# Designing a minibinder against lumazine synthase

A phenylalanine stands out from a helix near the end of our target, bacterial 6,7-dimethyl-8-ribityllumazine synthase, an enzyme of riboflavin biosynthesis. Its ring belongs to a largely hydrophobic site with charged edges. Every structure and binding effect we discuss is computed, and none is measured in a laboratory.

Here is the target: MAKPPPSVLIIEARYYEDISNELARGATEELRLQGIGFERASVLGALEIPVAVSAAVSAGLLGPRARHQGCVALGCVIRGETSHYDIVAGDSARALLDLGVTHSLPVGKGILTVDNRDQAWVRASVDGKNKGRDAARACAGLMELAREFKRKAGR

And here is the starting binder, 65 residues long: SFWDDVIEQLWNGYDVEKLIAEVEAYLQELEAEAASDDSGDGAARAQREEDRFKAFMFLTMLRDD

Predicted structure:
């Protein structure tokens, strides 16, 4: 029986729509080039990303034997007019690390944490730093590494 | 367990450089154990490889910050 192709769940916090579009463009273009399938899900803000990851794991949608074997988290947090920047950026990152470790889950993180809109665009732009591509590459690399370690363990 | 301690630090105000160093040291420990392991205990080997994967994944995610 042929092995199913790899697939990732892309979870996007779309508070800044144009930044989110560019991040998703970079990520989906890279996944397509690597032959990795994907589905996209949207949440309101960066703090909701780990909640969505946790829900997907609990539902059996994310995991080594699930529909998606890894996830790509995309979002943007801009330091600015709110004192909550440190909480939003920090807690979303900590929760994703916790989930990745707890579930041995390949996670490619593309949540921009920047001081202003111009910095966000430079990082999202596929003609610039293309951080969406980097998140997809990190996820794909971790998925391949997970398969290699399972093979070495005799799994 | 090591990962329980890492998770506790994550939620109690971790120092990123300290966590990186701790995970790197743990990874070196696992690699040394693997190099000297000639037992036939497949369950222990599987757990060690899973912990090595977690260490690689953890370090990869921190470098994106």
């Amino acid at each position: 029986m042929a092995k199913p192709p790899p697939s990732v769940l892309i979870i996007e916090a779309r508070y800044y729509e144009d930044i989110s579009n560019e991040l998703a463009r970079g990520a989906t273009e890279e996944l397509r080039l690597q032959g990795i399938g994907f589905e996209r899900a949207s949440v309101l803000g960066a703090l909701e990303i780990p909640v969505a990851v946790s829900a997907a794991v609990s539902a059996g949608l994310l995991g080594p034997r699930a529909r998606h074997q890894g996830c790509v988290a995309l979002g943007c947090v801009i330091r600015g007019e709110t004192s909550h920047y440190d909480i939003v950026a920090g807690d979303s990152a900590r929760a994703l690390l916790d989930l990745g470790v707890t579930h041995s889950l390949p996670v490619g993180k593309g949540i921009l944490t920047v001081d202003n809109r111009d910095q966000a665009w430079v990082r999202a732009s596929v003609d610039g730093k293309n951080k969406g591509r980097d998140a997809a590459r990190a996820c794909a690399g971790l998925m391949e590494l997970a398969r290699e370690f399972k093979r070495k363990a005799g799994r | 367990s090591f990962w329980d301690d890492v998770i506790e630090q994550l939620w109690n105000g971790y120092d990123v450089e300290k966590l990186i160093a701790e995970v790197e040291a743990y990874l070196q420990e696992l690699e040394a154990e693997a190099a000297s392991d000639d037992s036939g205990d497949g369950a222990a080997r599987a757990q060690r490889e899973e912990d090595r994967f977690k260490a690689f994944m953890f370090l990869t995610m921190l470098r994106d910050d």

That phenylalanine is Phe149; all the target residues we meet are numbered above 90. The binder's third helix lays Phe53 and Phe56 against it, while Met57, Phe58 and Met61 cover the target's stretch from Leu96 to Val101. The binder's first helix adds Trp3, Ile7, Leu10 and Trp11 alongside. Each trial makes replacements in the best design so far, which we call the template.

1. E49Y is predicted to render the binder far more potent at binding the target. The binder's Glu49 touches only the target's Ala153, whereas tyrosine also lies against Phe149 and Lys152. Its ring plausibly covers nonpolar surface that glutamate leaves exposed. This variant becomes the template.

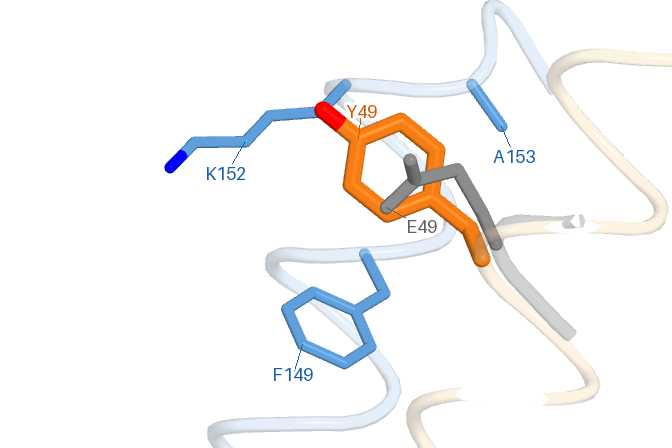
E49Y beside target Phe149, Lys152 and Ala153, with the old side chain gray, the new one orange and target residues blue. Dashes in these pictures mark polar contacts in a single prediction; the text follows the consensus of the predictions, so the two can differ.

2. With T60Y applied, predicted binding is roughly maintained. Tyrosine keeps threonine's contact with the target's Leu142, reaches Gly108 and Ala138, and hydrogen-bonds to the Lys109 backbone. The added contacts bring no clear benefit, so we keep Thr60.

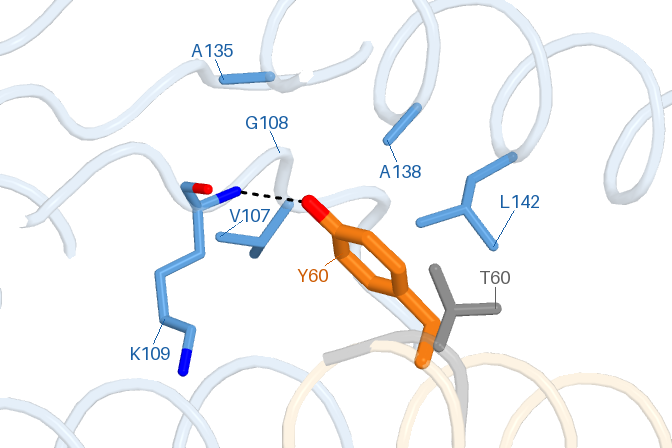
T60Y near target Gly108, Lys109, Ala138 and Leu142.

3. M57V against the template: the advantage in computed binding goes to the variant. Valine still meets the target's Gly100 and Leu142 but gives up Val101, while the binder's Lys54 gains hydrogen bonds to Ser104 and the Thr102 backbone. Shedding bulk may let the helix settle more comfortably. We carry Val57 forward.

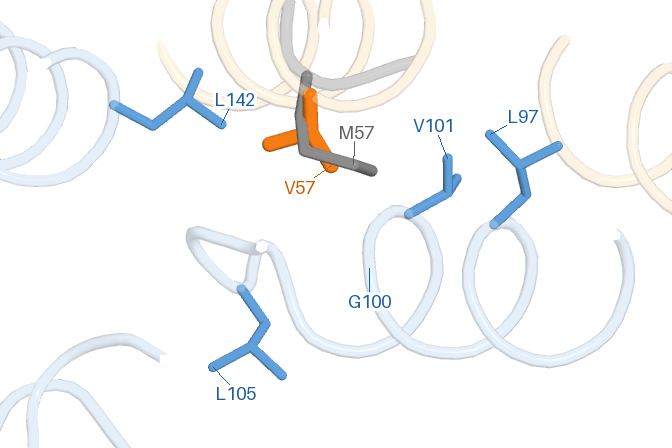
M57V among target Gly100, Val101 and Leu142.

4. Adding F53V is expected to make binding weaker. Valine retains the target's Ser104, Ala146 and Phe149 but loses Pro106, Leu142 and Leu145. It seems too small to fill the hydrophobic space the ring occupies, and new contacts by neighboring binder residues do not compensate. Phe53 stays.

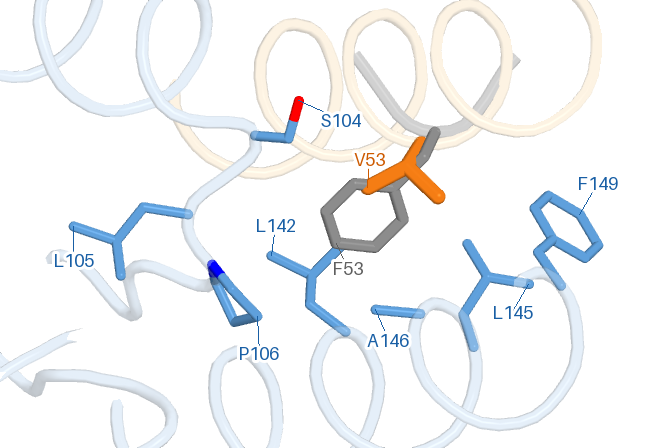
F53V with target Pro106, Leu142, Leu145 and Phe149.

5. The modelled affinity of F53V+L62Y is far lower than the template's. In the template, Phe53 sits among hydrophobic target residues and Leu62 rests on the target's Leu97. The variant cannot be placed reliably, so we have no new contacts to read. Since it fares worse than F53V alone, Tyr62 probably adds harm in this pairing. We keep neither.

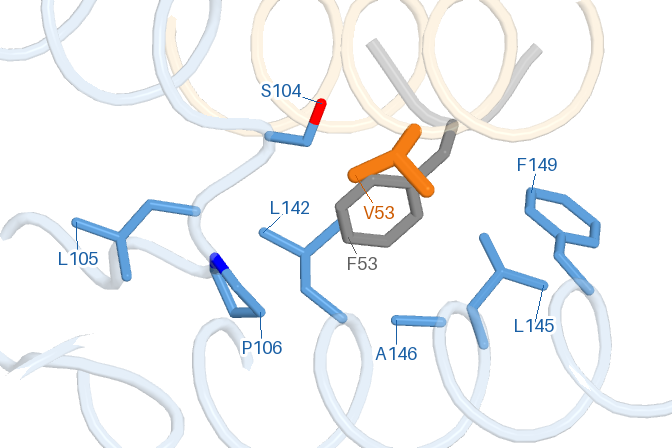
F53V, from F53V+L62Y, with target Pro106, Leu142 and Phe149.

6. D65G is predicted to leave the binder about equally potent. The terminal aspartate only grazes the target's Lys131, and glycine only grazes Lys109, so there appears to be little at stake. The template is unchanged.

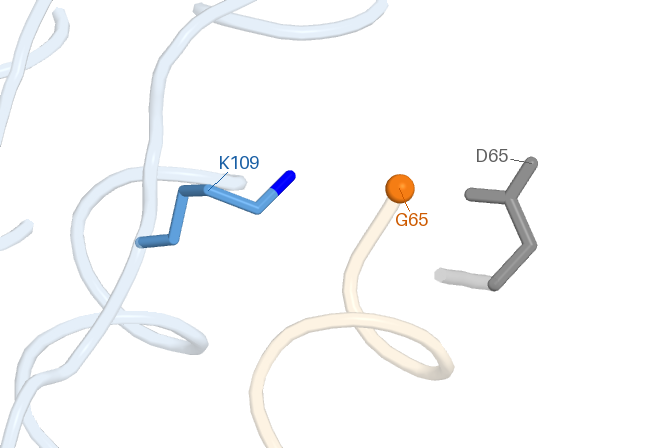
D65G near target Lys109, with the old binder superimposed on the new pose.

7. With K54Y applied, computed binding is greatly reduced. The binder's Lys54 lies against the target's Val101 and hydrogen-bonds to Ser104 and to the backbone of Val101 and Thr102. With tyrosine, no trustworthy bound arrangement emerges. A rigid ring presumably cannot stand in for a flexible amine donating to clustered oxygens. We retain Lys54.

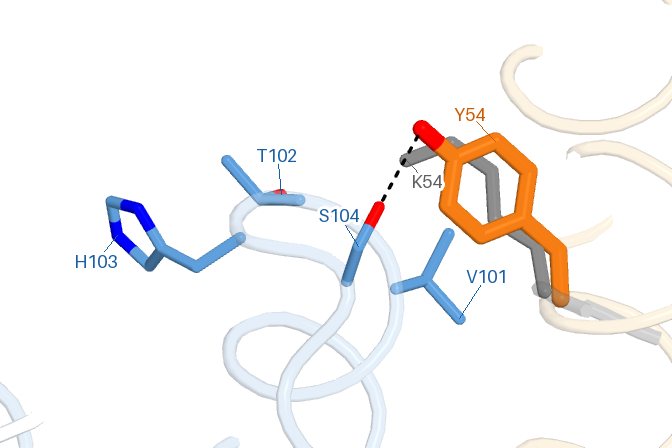
K54Y beside target Val101, Thr102, His103 and Ser104.

8. F58M+D64A against the template: predicted binding favors the variant. Methionine meets the target's Leu97 and Val101, just as phenylalanine does. Alanine trades aspartate's salt bridge with the target's Lys131 for contact with Lys109, and the binder's Leu10 leaves Arg94. A flexible methionine may fit better, or alanine may steady the helix, but we cannot separate their effects. Both enter the template.

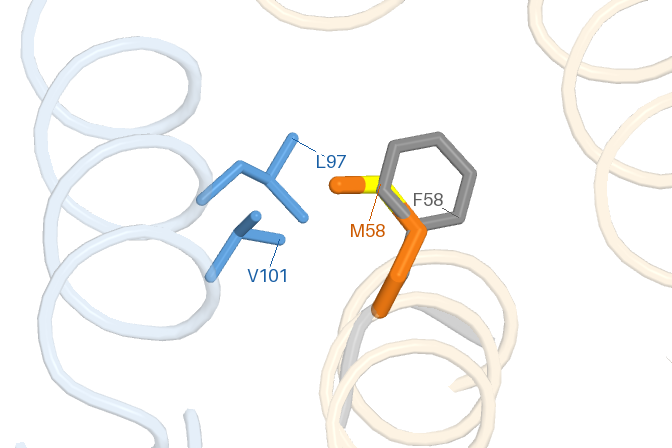
F58M against target Leu97 and Val101.

9. Adding W3F+T60Y is expected to weaken binding. Position 3 still touches the target's Val101, and position 60 still touches Ala138 and Leu142. Elsewhere, the binder's Leu10 loses Leu97, and its Trp11 picks up Asp91 but loses Ala95 and the hydrogen bond to Asp98. That suggests a less favorable seating of the first helix. We drop the pair.

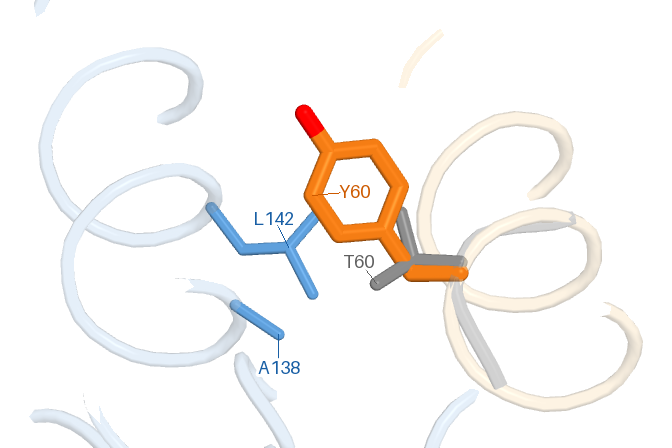
T60Y, from W3F+T60Y, with target Ala138 and Leu142.

10. The M61L variant's computed affinity is about the same as the template's. Leucine holds the target's Leu97 and Val107 while letting go of Leu96 and Lys109. The retained hydrophobic contacts may be enough here. Met61 remains.

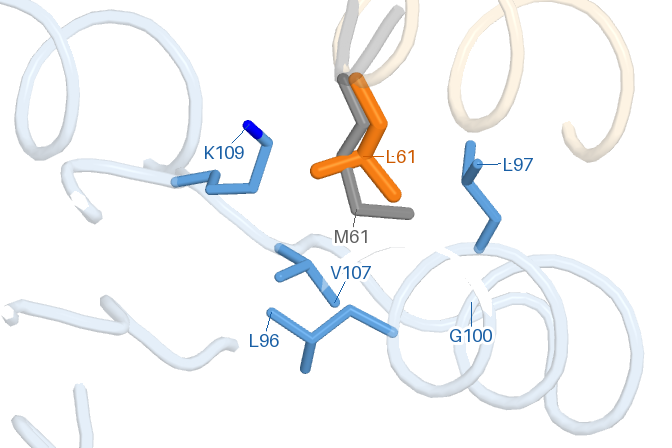
M61L among target Leu96, Leu97, Val107 and Lys109.

11. F56L leaves the binder's predicted potency essentially where it is. Leucine lies against the target's Leu145 and Phe149 as phenylalanine does, suggesting that this contact needs no aromatic ring. We stay with Phe56.

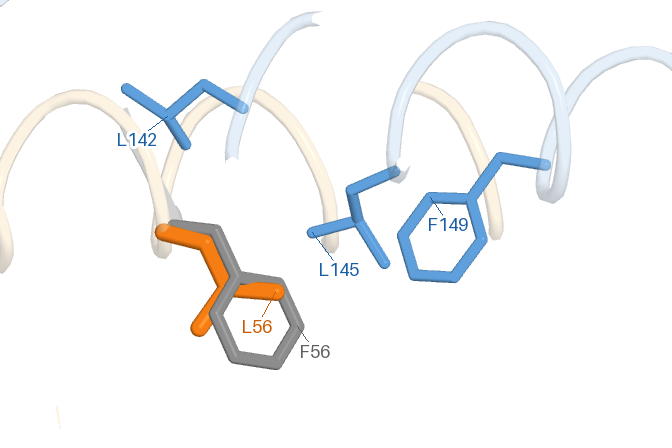
F56L beside target Leu145 and Phe149.

12. With T60Y applied alone to the present template, modelled binding is approximately maintained. Either side chain meets the target's Ala138 and Leu142, though the binder's Lys54 loses its hydrogen bond to Ser104. This points to W3F, alone or in combination, as the source of the loss in trial 9. Thr60 stays.

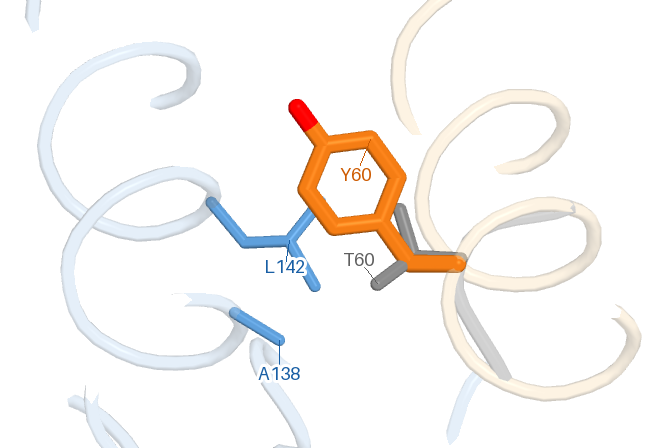
T60Y against target Ala138 and Leu142.

13. L10R+F56A against the template: the template has the advantage in predicted binding. Arginine gives up leucine's contact with the target's Leu97 and finds no lasting partner. Alanine loses Phe149 and merely brushes Leu142 and Leu145. The binder's Trp11 also loses its hydrogen bond to Asp98, while its Asp4 comes near that same negative charge. Lost hydrophobic packing at either position could be responsible, and we take neither replacement.

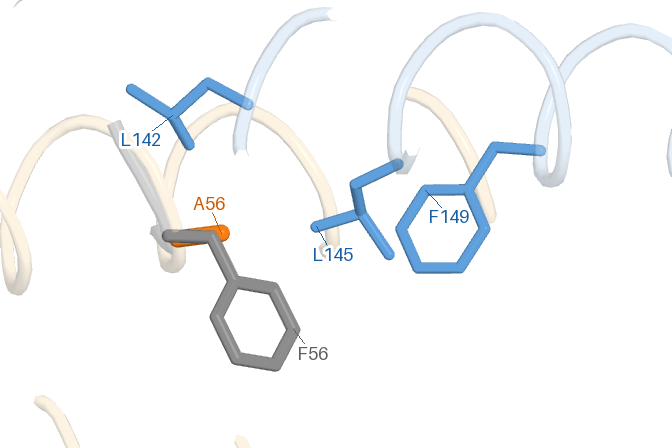
F56A with target Leu142, Leu145 and Phe149.

14. Adding F56H is expected to make little difference to binding. Histidine preserves phenylalanine's contacts with the target's Leu145 and Phe149, so a more polar ring seems acceptable if it covers the same surface. The template stands.

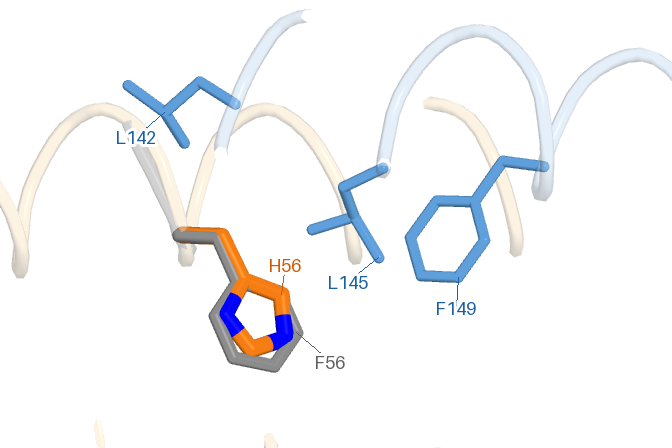
F56H beside target Leu145 and Phe149.

15. The D65S variant's modelled affinity roughly matches the template's. Aspartate now skims the target's Lys109 and Ile111, and serine skims Lys131. As with glycine, the binder's tip appears too loosely engaged to matter. We keep Asp65.

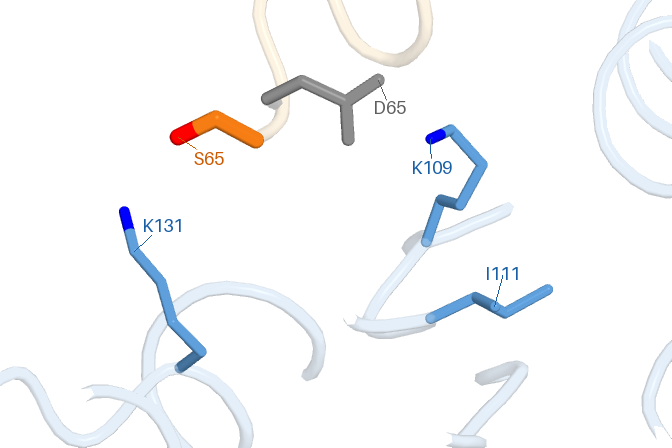
D65S near target Lys109, Ile111 and Lys131.

16. V57G is predicted to leave the binder about as potent as the template. Valine contacts the target's Gly100, Leu105 and Leu142, whereas glycine scarcely reaches Leu142, and the binder's Lys54 loses its bond to Ser104. The tie suggests that trial 3 owes more to removing methionine's bulk than to valine's own packing. Val57 remains.

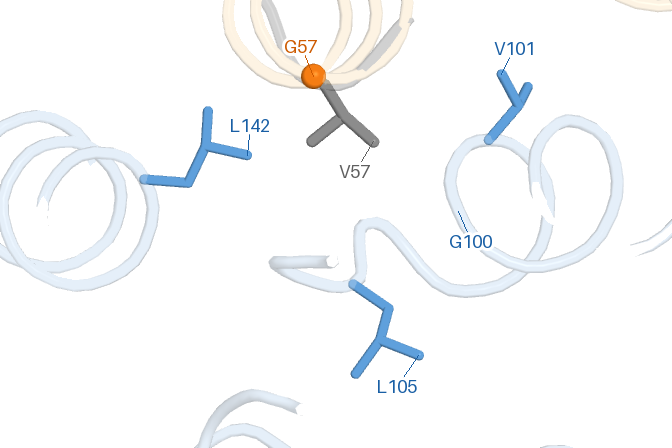
V57G among target Gly100, Leu105 and Leu142.

17. With M61Q applied, computed binding holds about level. Glutamine keeps methionine's contacts with the target's Leu96, Leu97 and Val107, loses Lys109, and hydrogen-bonds to the backbone of those leucines. These bonds may just repay the cost of burying an amide. We retain Met61.

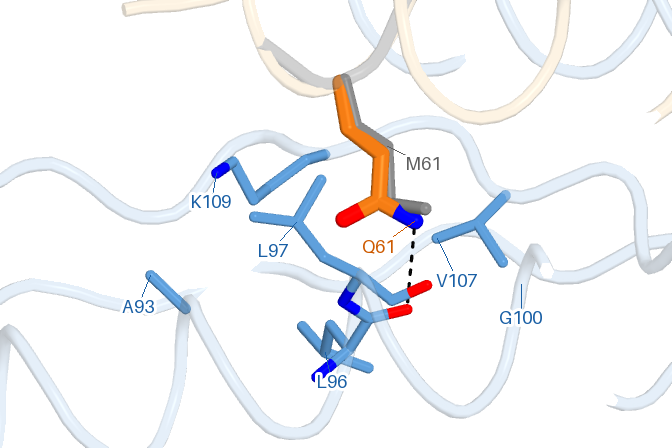
M61Q with target Leu96, Leu97 and Val107.

18. F56Y against the template: predicted binding is effectively a tie. Tyrosine, like phenylalanine, rests on the target's Leu145 and Phe149, and its hydroxyl makes no evident new bond. Phe56 stays.

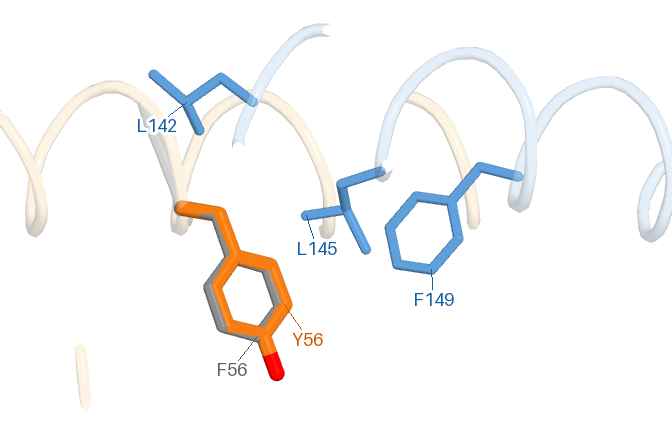
F56Y beside target Leu145 and Phe149.

Our best design is therefore the template from trial 8, carrying E49Y+M57V+F58M+D64A, and it is predicted to bind far better than the start.

Here is its sequence: SFWDDVIEQLWNGYDVEKLIAEVEAYLQELEAEAASDDSGDGAARAQRYEDRFKAFVMLTMLRAD

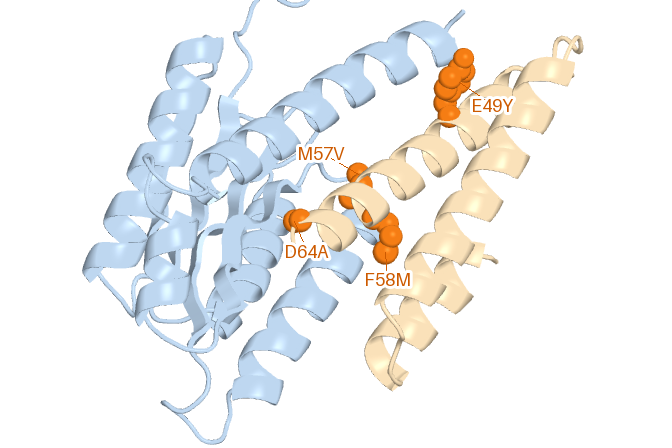
The final complex, with the target pale blue, the binder pale orange and side chains that differ from the start as orange spheres.

So what does this target want? The predictions favor a binder helix with tyrosine at 49 and phenylalanine at 53, covering the target's surface around Phe149, and lysine at 54 donating hydrogen bonds to the backbone of Val101 and Thr102. They prefer a small residue at 57, and Met58 with Ala64 as a pair. On the first helix, they favor keeping Trp3, Leu10 and Trp11 against the target's Val101, Leu97 and Asp98, though that evidence comes from combined replacements.

They allow more freedom elsewhere in the binder. Position 56 accepts leucine or any of the rings tried, 61 accepts methionine, leucine or glutamine, and the replacements at 60 and 65 change little by themselves. They disfavor shrinking Phe53 to valine, putting tyrosine at 54, and stripping hydrophobic contact from 10 and 56 together.